# Nanobody designs against a TfoX N-terminal domain-containing protein

The target is a TfoX N-terminal domain-containing protein from Microbacteriaceae.

Target sequence: MAKPHPDRERALERLTEVAAVLERPDVTMRRMFGSEGLAVRGKLFAFASTAGDLVVKLPEQRIGELGLDPMVMRGRPMREWAVVPYDAGEERWRTIAGEAYAFVDSISP

Starting nanobody, numbered sequentially along the chain: QLQLVESGGGLVQAGGSMRLSCAASRNIANYAMGWHRQAPGKQRELVAKIFGGVTDYADSVKGRFTISRDNTKNTVYLQMNSLKVEDTAVYYCAALDFSLSELYWGQGTQVTVSS

This is the structural model for those sequences.
Amino acid sequence: MAKPHPDRERALERLTEVAAVLERPDVTMRRMFGSEGLAVRGKLFAFASTAGDLVVKLPEQRIGELGLDPMVMRGRPMREWAVVPYDAGEERWRTIAGEAYAFVDSISP
Amino acid sequence: QLQLVESGGGLVQAGGSMRLSCAASRNIANYAMGWHRQAPGKQRELVAKIFGGVTDYADSVKGRFTISRDNTKNTVYLQMNSLKVEDTAVYYCAALDFSLSELYWGQGTQVTVSS
């Protein structure tokens, strides 16, 4: 572990508070893979990792602009999934989760 | 649309072993795959997950359960050893397509462990 991170449970609590602030009736909480995530019309846009960080879906270019690290899967960076550390704070989680909501909503049929 | 079908559940005595299979309707190489379970009156919980050869397990099953997959057969397995009555649950296969943000569930298979 490269630095202390909150466990998954406090990250889930923060994510729940972020969802409440979004106040979007089309956002649901979904349980999957040992954590909970936020979905718009059934498509995940944010979830709490087991390491206690926020993982969000954003355009690849936007991830770079925000200075976020991509989520790494199978040794490869995912083009449209990024990690927001717990230490970045609740306000940054709210802002970035809101962008992820808008992105996933915009590409959903 | 991805379809997931679980099989291999049933009745087994405590201390026994059982292998669950999850057949997928298309290639799963780029999906995160997992097994969840739901005991009566409890919330569905993660049992095991696998993506890119990396596996992770719930503490309650570490050392007893093994997740694996065979991409040539589009199938994910859960080998369950040293079964306990507490392992009794409906076991669900799940898949996440990160490219489409799509979440898929199977219908579940019952595992009952008798003492």
């Amino acid at each position: 572990m490269a630095k202390p991170h909150p466990d998954r449970e406090r990250a889930l609590e923060r994510l729940t508070e972020v969802a409440a602030v979004l106040e979007r009736p089309d956002v649901t909480m979904r349980r999957m893979f040992g954590s909970e995530g936020l979905a718009v019309r059934g498509k995940l846009f944010a979830f709490a990792s087991t390491a206690g960080d926020l993982v969000v879906k954003l355009p690849e270019q936007r991830i770079g602009e925000l200075g976020l690290d991509p989520m790494v899967m199978r040794g490869r960076p995912m083009r449209e999934w990024a990690v927001v550390p717990y230490d970045a704070g609740e306000e940054r989680w709210r802002t970035i989760a809101g962008e992820a909501y808008a992105f996933v909503d915009s590409i959903s049929p | 649309q991805l379809q997931l079908v679980e099989s291999g559940g049933g009745l087994v005595q405590a201390g026994g072993s059982m292998r669950l299979s999850c057949a997928a309707s298309r290639n799963i190489a780029n999906y995160a795959m997992g097994w969840h379970r739901q005991a009566p009156g409890k919330q569905r919980e993660l049992v095991a997950k696998i993506f890119g050869g990396v596996t992770d397990y719930a503490d309650s099953v570490k050392g007893r359960f093994t997740i694996s997959r065979d991409n040539t057969k589009n199938t994910v397995y859960l080998q369950m050893n040293s079964l306990k009555v507490e392992d009794t649950a409906v076991y669900y296969c799940a898949a996440l397509d990160f490219s489409l943000s799509e979440l898929y569930w199977g219908q579940g298979t019952q595992v009952t462990v008798s003492s």

All structures and outcomes here are computational predictions, and none comes from an assay.

## 1. L103E

The starting nanobody is the first template, meaning the best design so far. What does L103E in its CDR3 do?

Result: The design is inferior by the score, so the template stays. Neither version can be placed reliably on the target, so contacts cannot explain the difference.

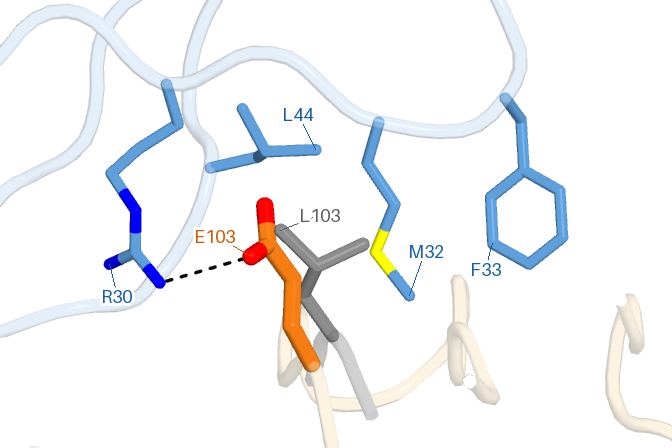
L103E near target R30, M32, F33 and L44, with the old side chain gray, the new one orange and target residues blue. In every panel, a dashed line is a polar contact in that particular model; only those that persist from model to model count as bonds in the text.

## 2. A32L

What follows from enlarging a CDR1 side chain with A32L?

Result: Computed binding goes up sharply, and this becomes the template. The binder, previously without a dependable position, now rests L32 against target F33. Leucine probably supplies a nonpolar surface for that ring, which alanine is too short to offer.

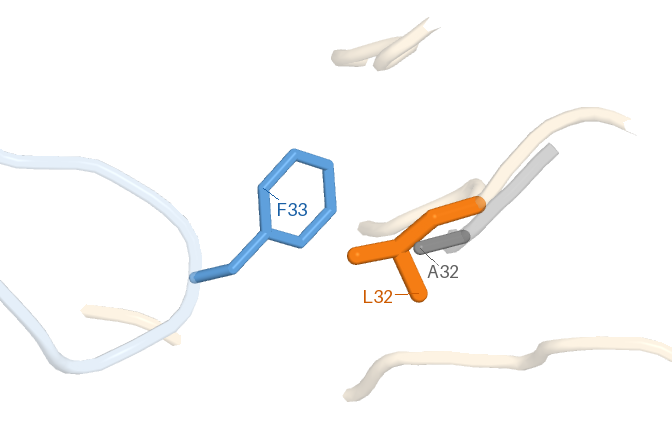
A32L beside target F33.

## 3. G53R

How does a positive charge in CDR2, G53R, fare?

Result: Predicted binding is about the same, and the template stays. Binder G53 has no lasting target contact, while arginine sits near the like charge of target R74. Binder S101 also gains packing against target K43, which may offset some repulsion.

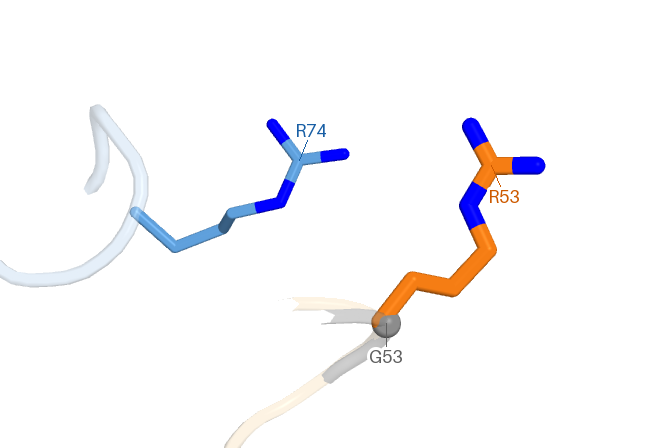
G53R beside target R74.

## 4. S101A

What happens when S101A removes a hydroxyl from CDR3?

Result: The swap is predicted to stabilize the complex and is kept. Serine packs against target K57 and hydrogen bonds to the backbone of target L44 through both its side chain and its backbone. Alanine retains the backbone bond and nestles among target K43, L44, K57 and W81. A small nonpolar group seems to suit this spot better than a hydroxyl.

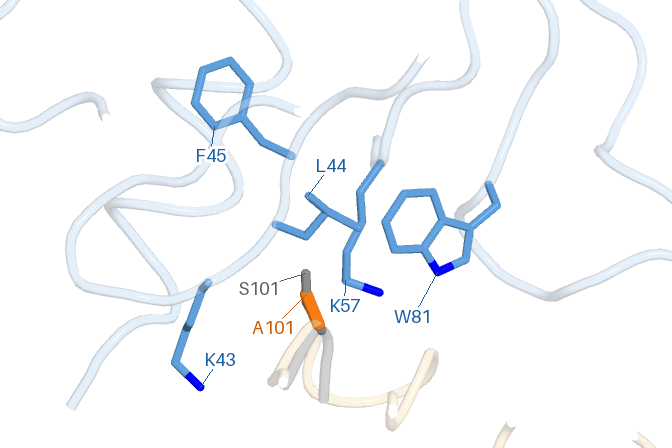
S101A among target K43, L44, F45, K57 and W81.

## 5. D56M

How does D56M, replacing an acid in CDR2, affect the complex?

Result: It is predicted to diminish binding greatly, so D56 stays. Aspartate lies against target M1 and hydrogen bonds to its backbone, whereas methionine finds no consistent partner. Losing this polar contact may explain the drop, which comes despite a new hydrogen bond from binder K49 to the backbone of target F33.

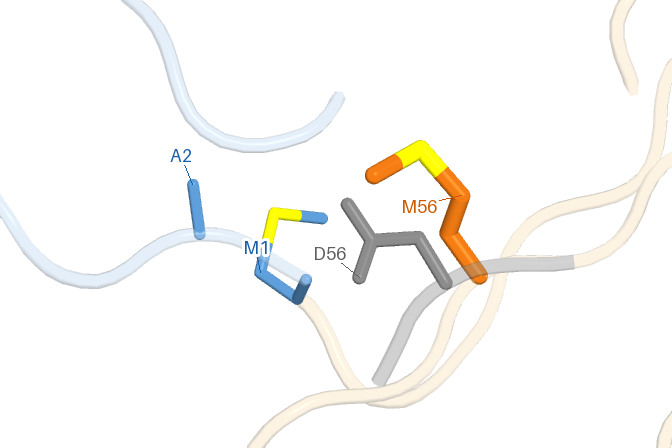
D56M near target M1 and A2.

## 6. A95W

What does a large aromatic swap in CDR3, A95W, do?

Result: It is expected to hurt and is not kept. Like alanine, tryptophan only grazes target F33. Elsewhere, binder W105 gains contact with target M32, while binder A101 loses target W81. The bulk may disturb the loop without adding useful contact of its own.

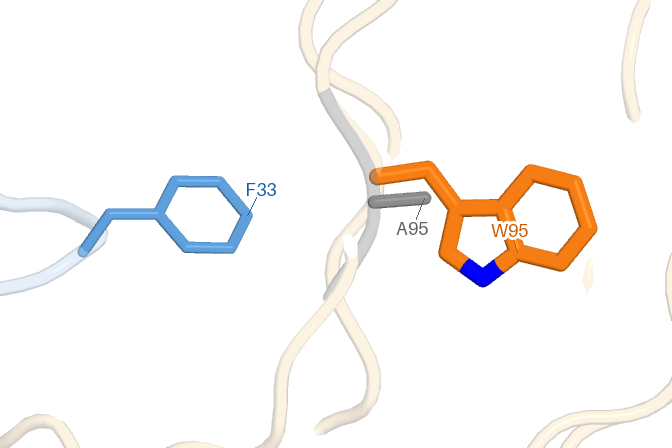
A95W beside target F33.

## 7. E102D

Does shortening a CDR3 acid with E102D matter?

Result: Computed binding holds steady, and E102 stays. Both acids form a salt bridge with target K43, though only glutamate also packs against it. Packing of binder D56 on target M1 and of binder A101 on target W81 disappears too, suggesting that neither is decisive.

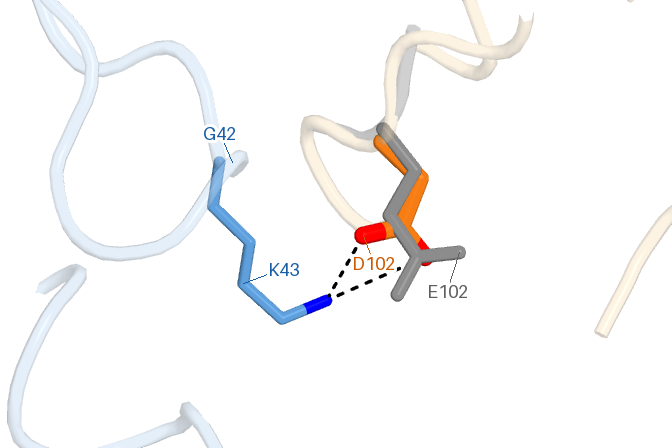
E102D near target G42 and K43.

## 8. A101M

How does a longer nonpolar side chain in CDR3, A101M, compare?

Result: This design is far inferior by the score, and A101 remains. Methionine keeps the contacts with target K43, L44 and K57 but trades target W81 for V104. The backbones of binder S99 and L100 lose their hydrogen bonds to target K57 and K43, respectively, and binder D56 stops packing on target M1. The longer side chain probably pries the loop out of place.

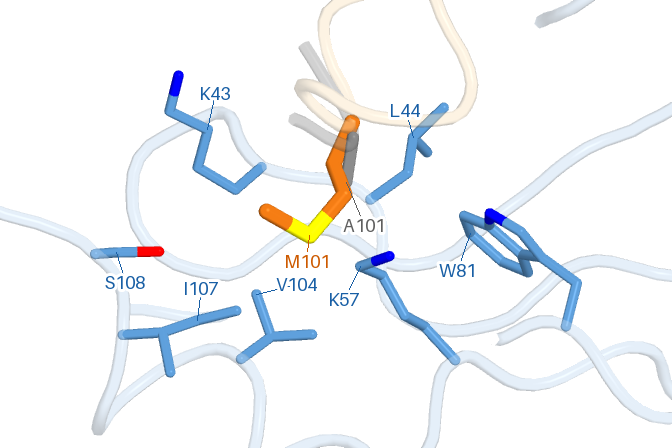
A101M among target K43, L44, K57, W81, V104, I107 and S108.

## 9. L100S

What comes of making a CDR3 residue small and polar with L100S?

Result: The swap is predicted to boost binding and joins the template. The leucine's backbone hydrogen bonds to target K43, while serine merely brushes target K43 and I107. However, binder L103 leaves target F33 to pack against R30 and L44, and pairs its backbone with that of target G42. The benefit may come from this resettling of the loop.

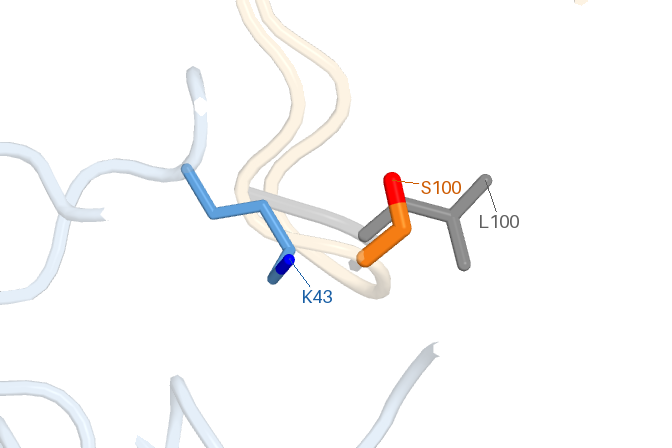
L100S beside target K43.

## 10. V54G+L103M

What happens when CDR2 and CDR3 change together in V54G+L103M?

Result: The design is superior by the score, and both swaps carry forward. Valine packs against target R74, whereas glycine hardly reaches it, perhaps making room for the salt bridge that binder D56 now forms with that arginine. Binder M103 keeps leucine's packing against target R30, M32 and L44 but loses the backbone bond to target G42. Neither swap can be credited alone.

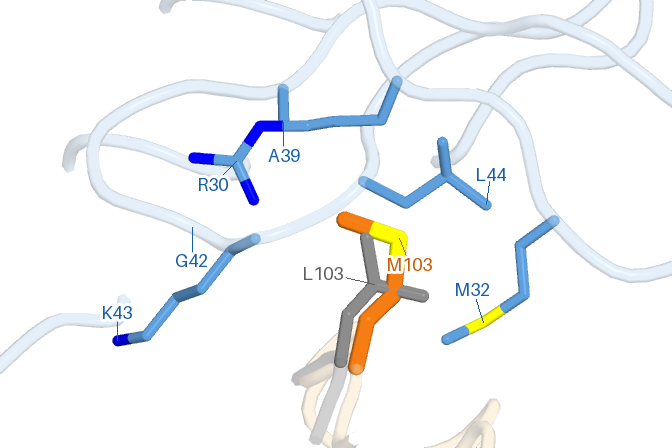
L103M among target R30, M32, A39, G42, K43 and L44.

## 11. S99Y

What does an aromatic ring in CDR3, S99Y, change?

Result: Predicted binding is essentially unchanged, so S99 stays. Both residues hydrogen bond to target K57 through the backbone, which may be why the side chain matters little.

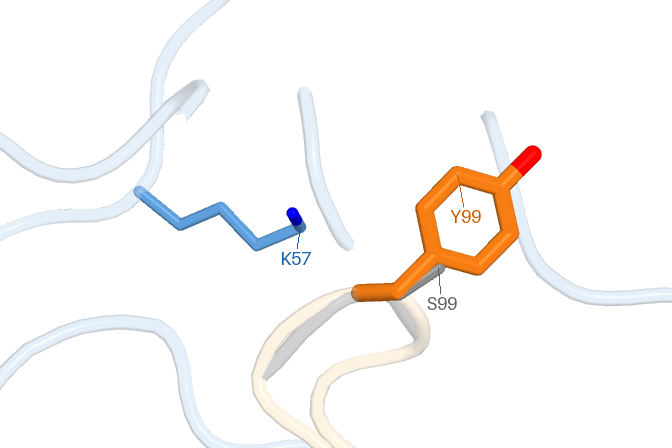
S99Y beside target K57.

## 12. G53T

How does a small branched residue in CDR2, G53T, fare?

Result: The design is level with the template by the score and is not adopted. Neither glycine nor threonine makes a persistent target contact here.

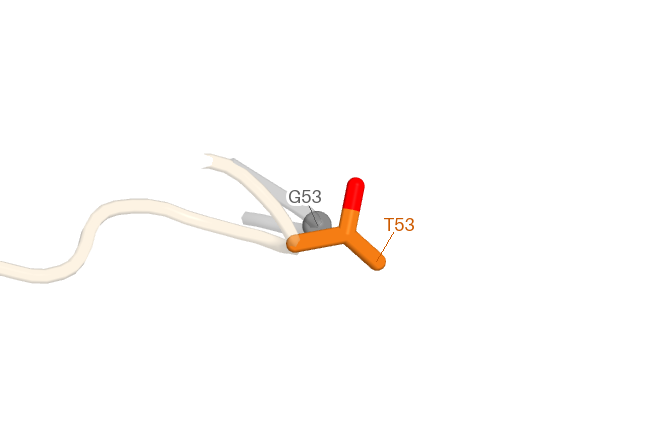
G53T, with no target residue close enough to draw.

## 13. T55Y

What is the effect of T55Y in CDR2?

Result: It is expected neither to help nor to hurt, and T55 stays. The threonine's backbone hydrogen bonds to target R74, which tyrosine only skims. The contacts do not explain why losing that bond costs so little.

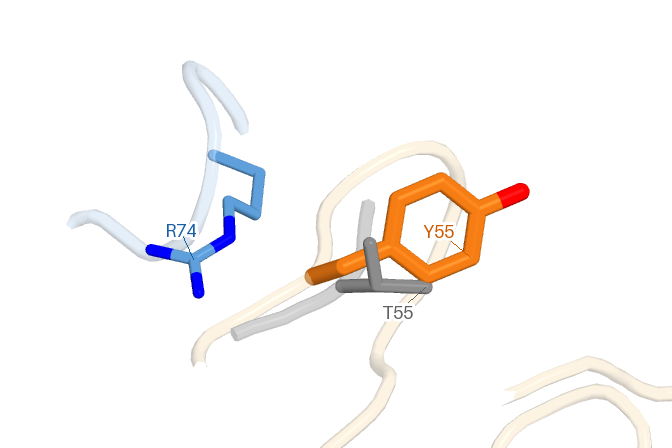
T55Y beside target R74.

## 14. M33V+M103I

What if branched residues replace methionines in the binder's CDR1 and CDR3, as M33V+M103I?

Result: Computed binding barely moves, and neither swap is kept. Binder position 33 has only marginal contact with target F33 either way. Binder I103 retains packing against target M32 and L44, loses R30 and regains the backbone bond to G42. Binder K49 adds a hydrogen bond to the backbone of target F33. These gains and losses may cancel.

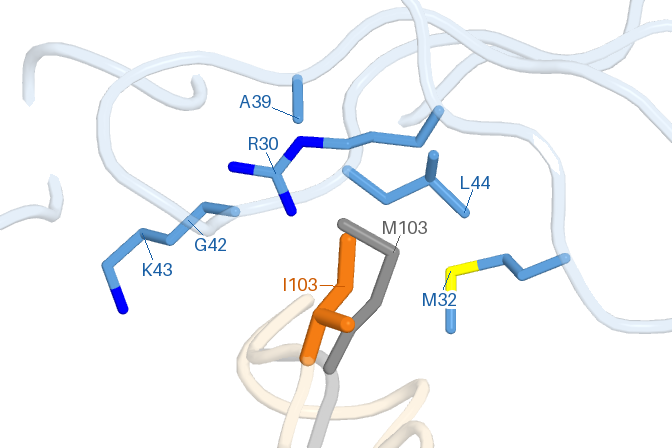
M103I among target R30, M32, A39, G42, K43 and L44.

## 15. F51W

How does a larger ring in CDR2, F51W, compare?

Result: The complex is predicted to be about as stable as before, and F51 stays. Both rings lie against target M73 and M78, with tryptophan exchanging target R76 for R74. The flexible methionines seem to accommodate either aromatic.

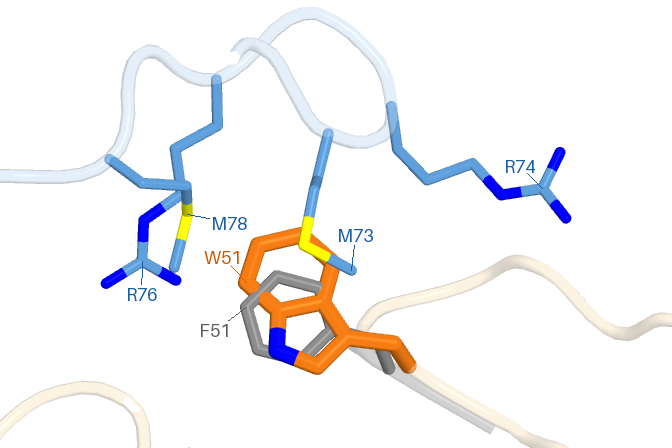
F51W among target M73, R74, R76 and M78.

## 16. M33V

What does the binder's CDR1 swap M33V do alone?

Result: It makes no clear difference to predicted binding, and the template stays. Methionine and valine both scarcely meet target F33, suggesting a minor role at the interface.

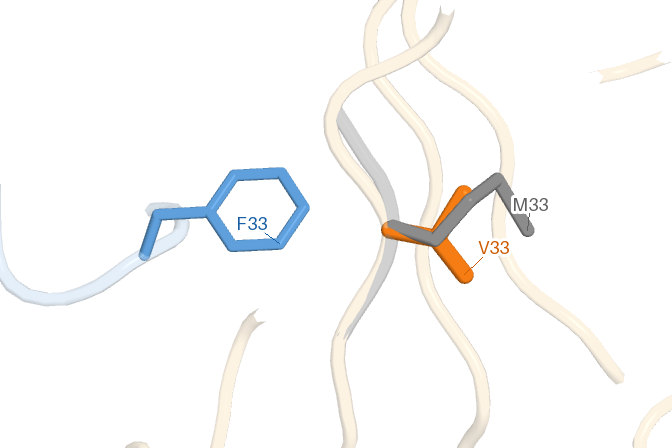
M33V beside target F33.

## What this target wants from a binder

The best design overall carries A32L+V54G+L100S+S101A+L103M. It is far superior to the start by the score, and its interface is modelled with confidence.

Final sequence: QLQLVESGGGLVQAGGSMRLSCAASRNIANYLMGWHRQAPGKQRELVAKIFGGGTDYADSVKGRFTISRDNTKNTVYLQMNSLKVEDTAVYYCAALDFSSAEMYWGQGTQVTVSS

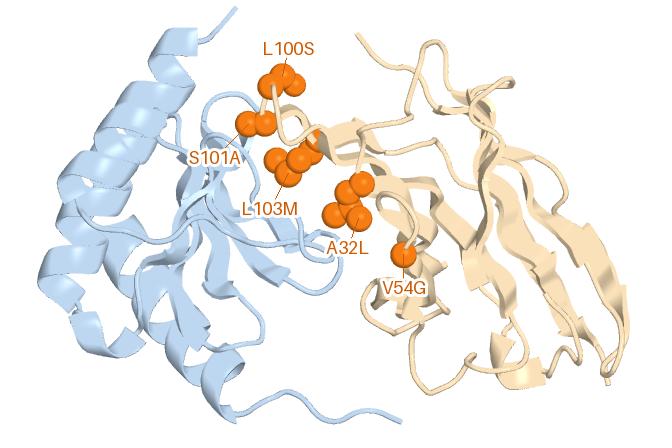
The whole final complex, with the target pale blue, the binder pale orange and side chains that differ from the start as orange spheres.

The predictions favor a largely nonpolar cradle for target F33. Leucine at binder position 32 gives the one large gain, and binder H36, L46, K49, A94 and L96 surround the same residue.

In CDR3, they favor alanine at 101, whose backbone pairs with target L44, and serine over leucine at 100. A nonpolar side chain at binder 103 covers target M32 and L44, and either acid serves at 102 beside target K43. Binder F98 lies against target M71, M73, M78 and W81, though no swap tests it.

In CDR2, they favor keeping D56, which ends up paired with target R74, and accept either phenylalanine or tryptophan at 51. Binder G54 is supported only together with M103.

The swaps tried at binder 33, 53, 55 and 99 change little. Those the predictions advise avoiding are methionine at 56 or 101 above all, then tryptophan at 95 and, with no reliable structure to explain it, glutamate at 103.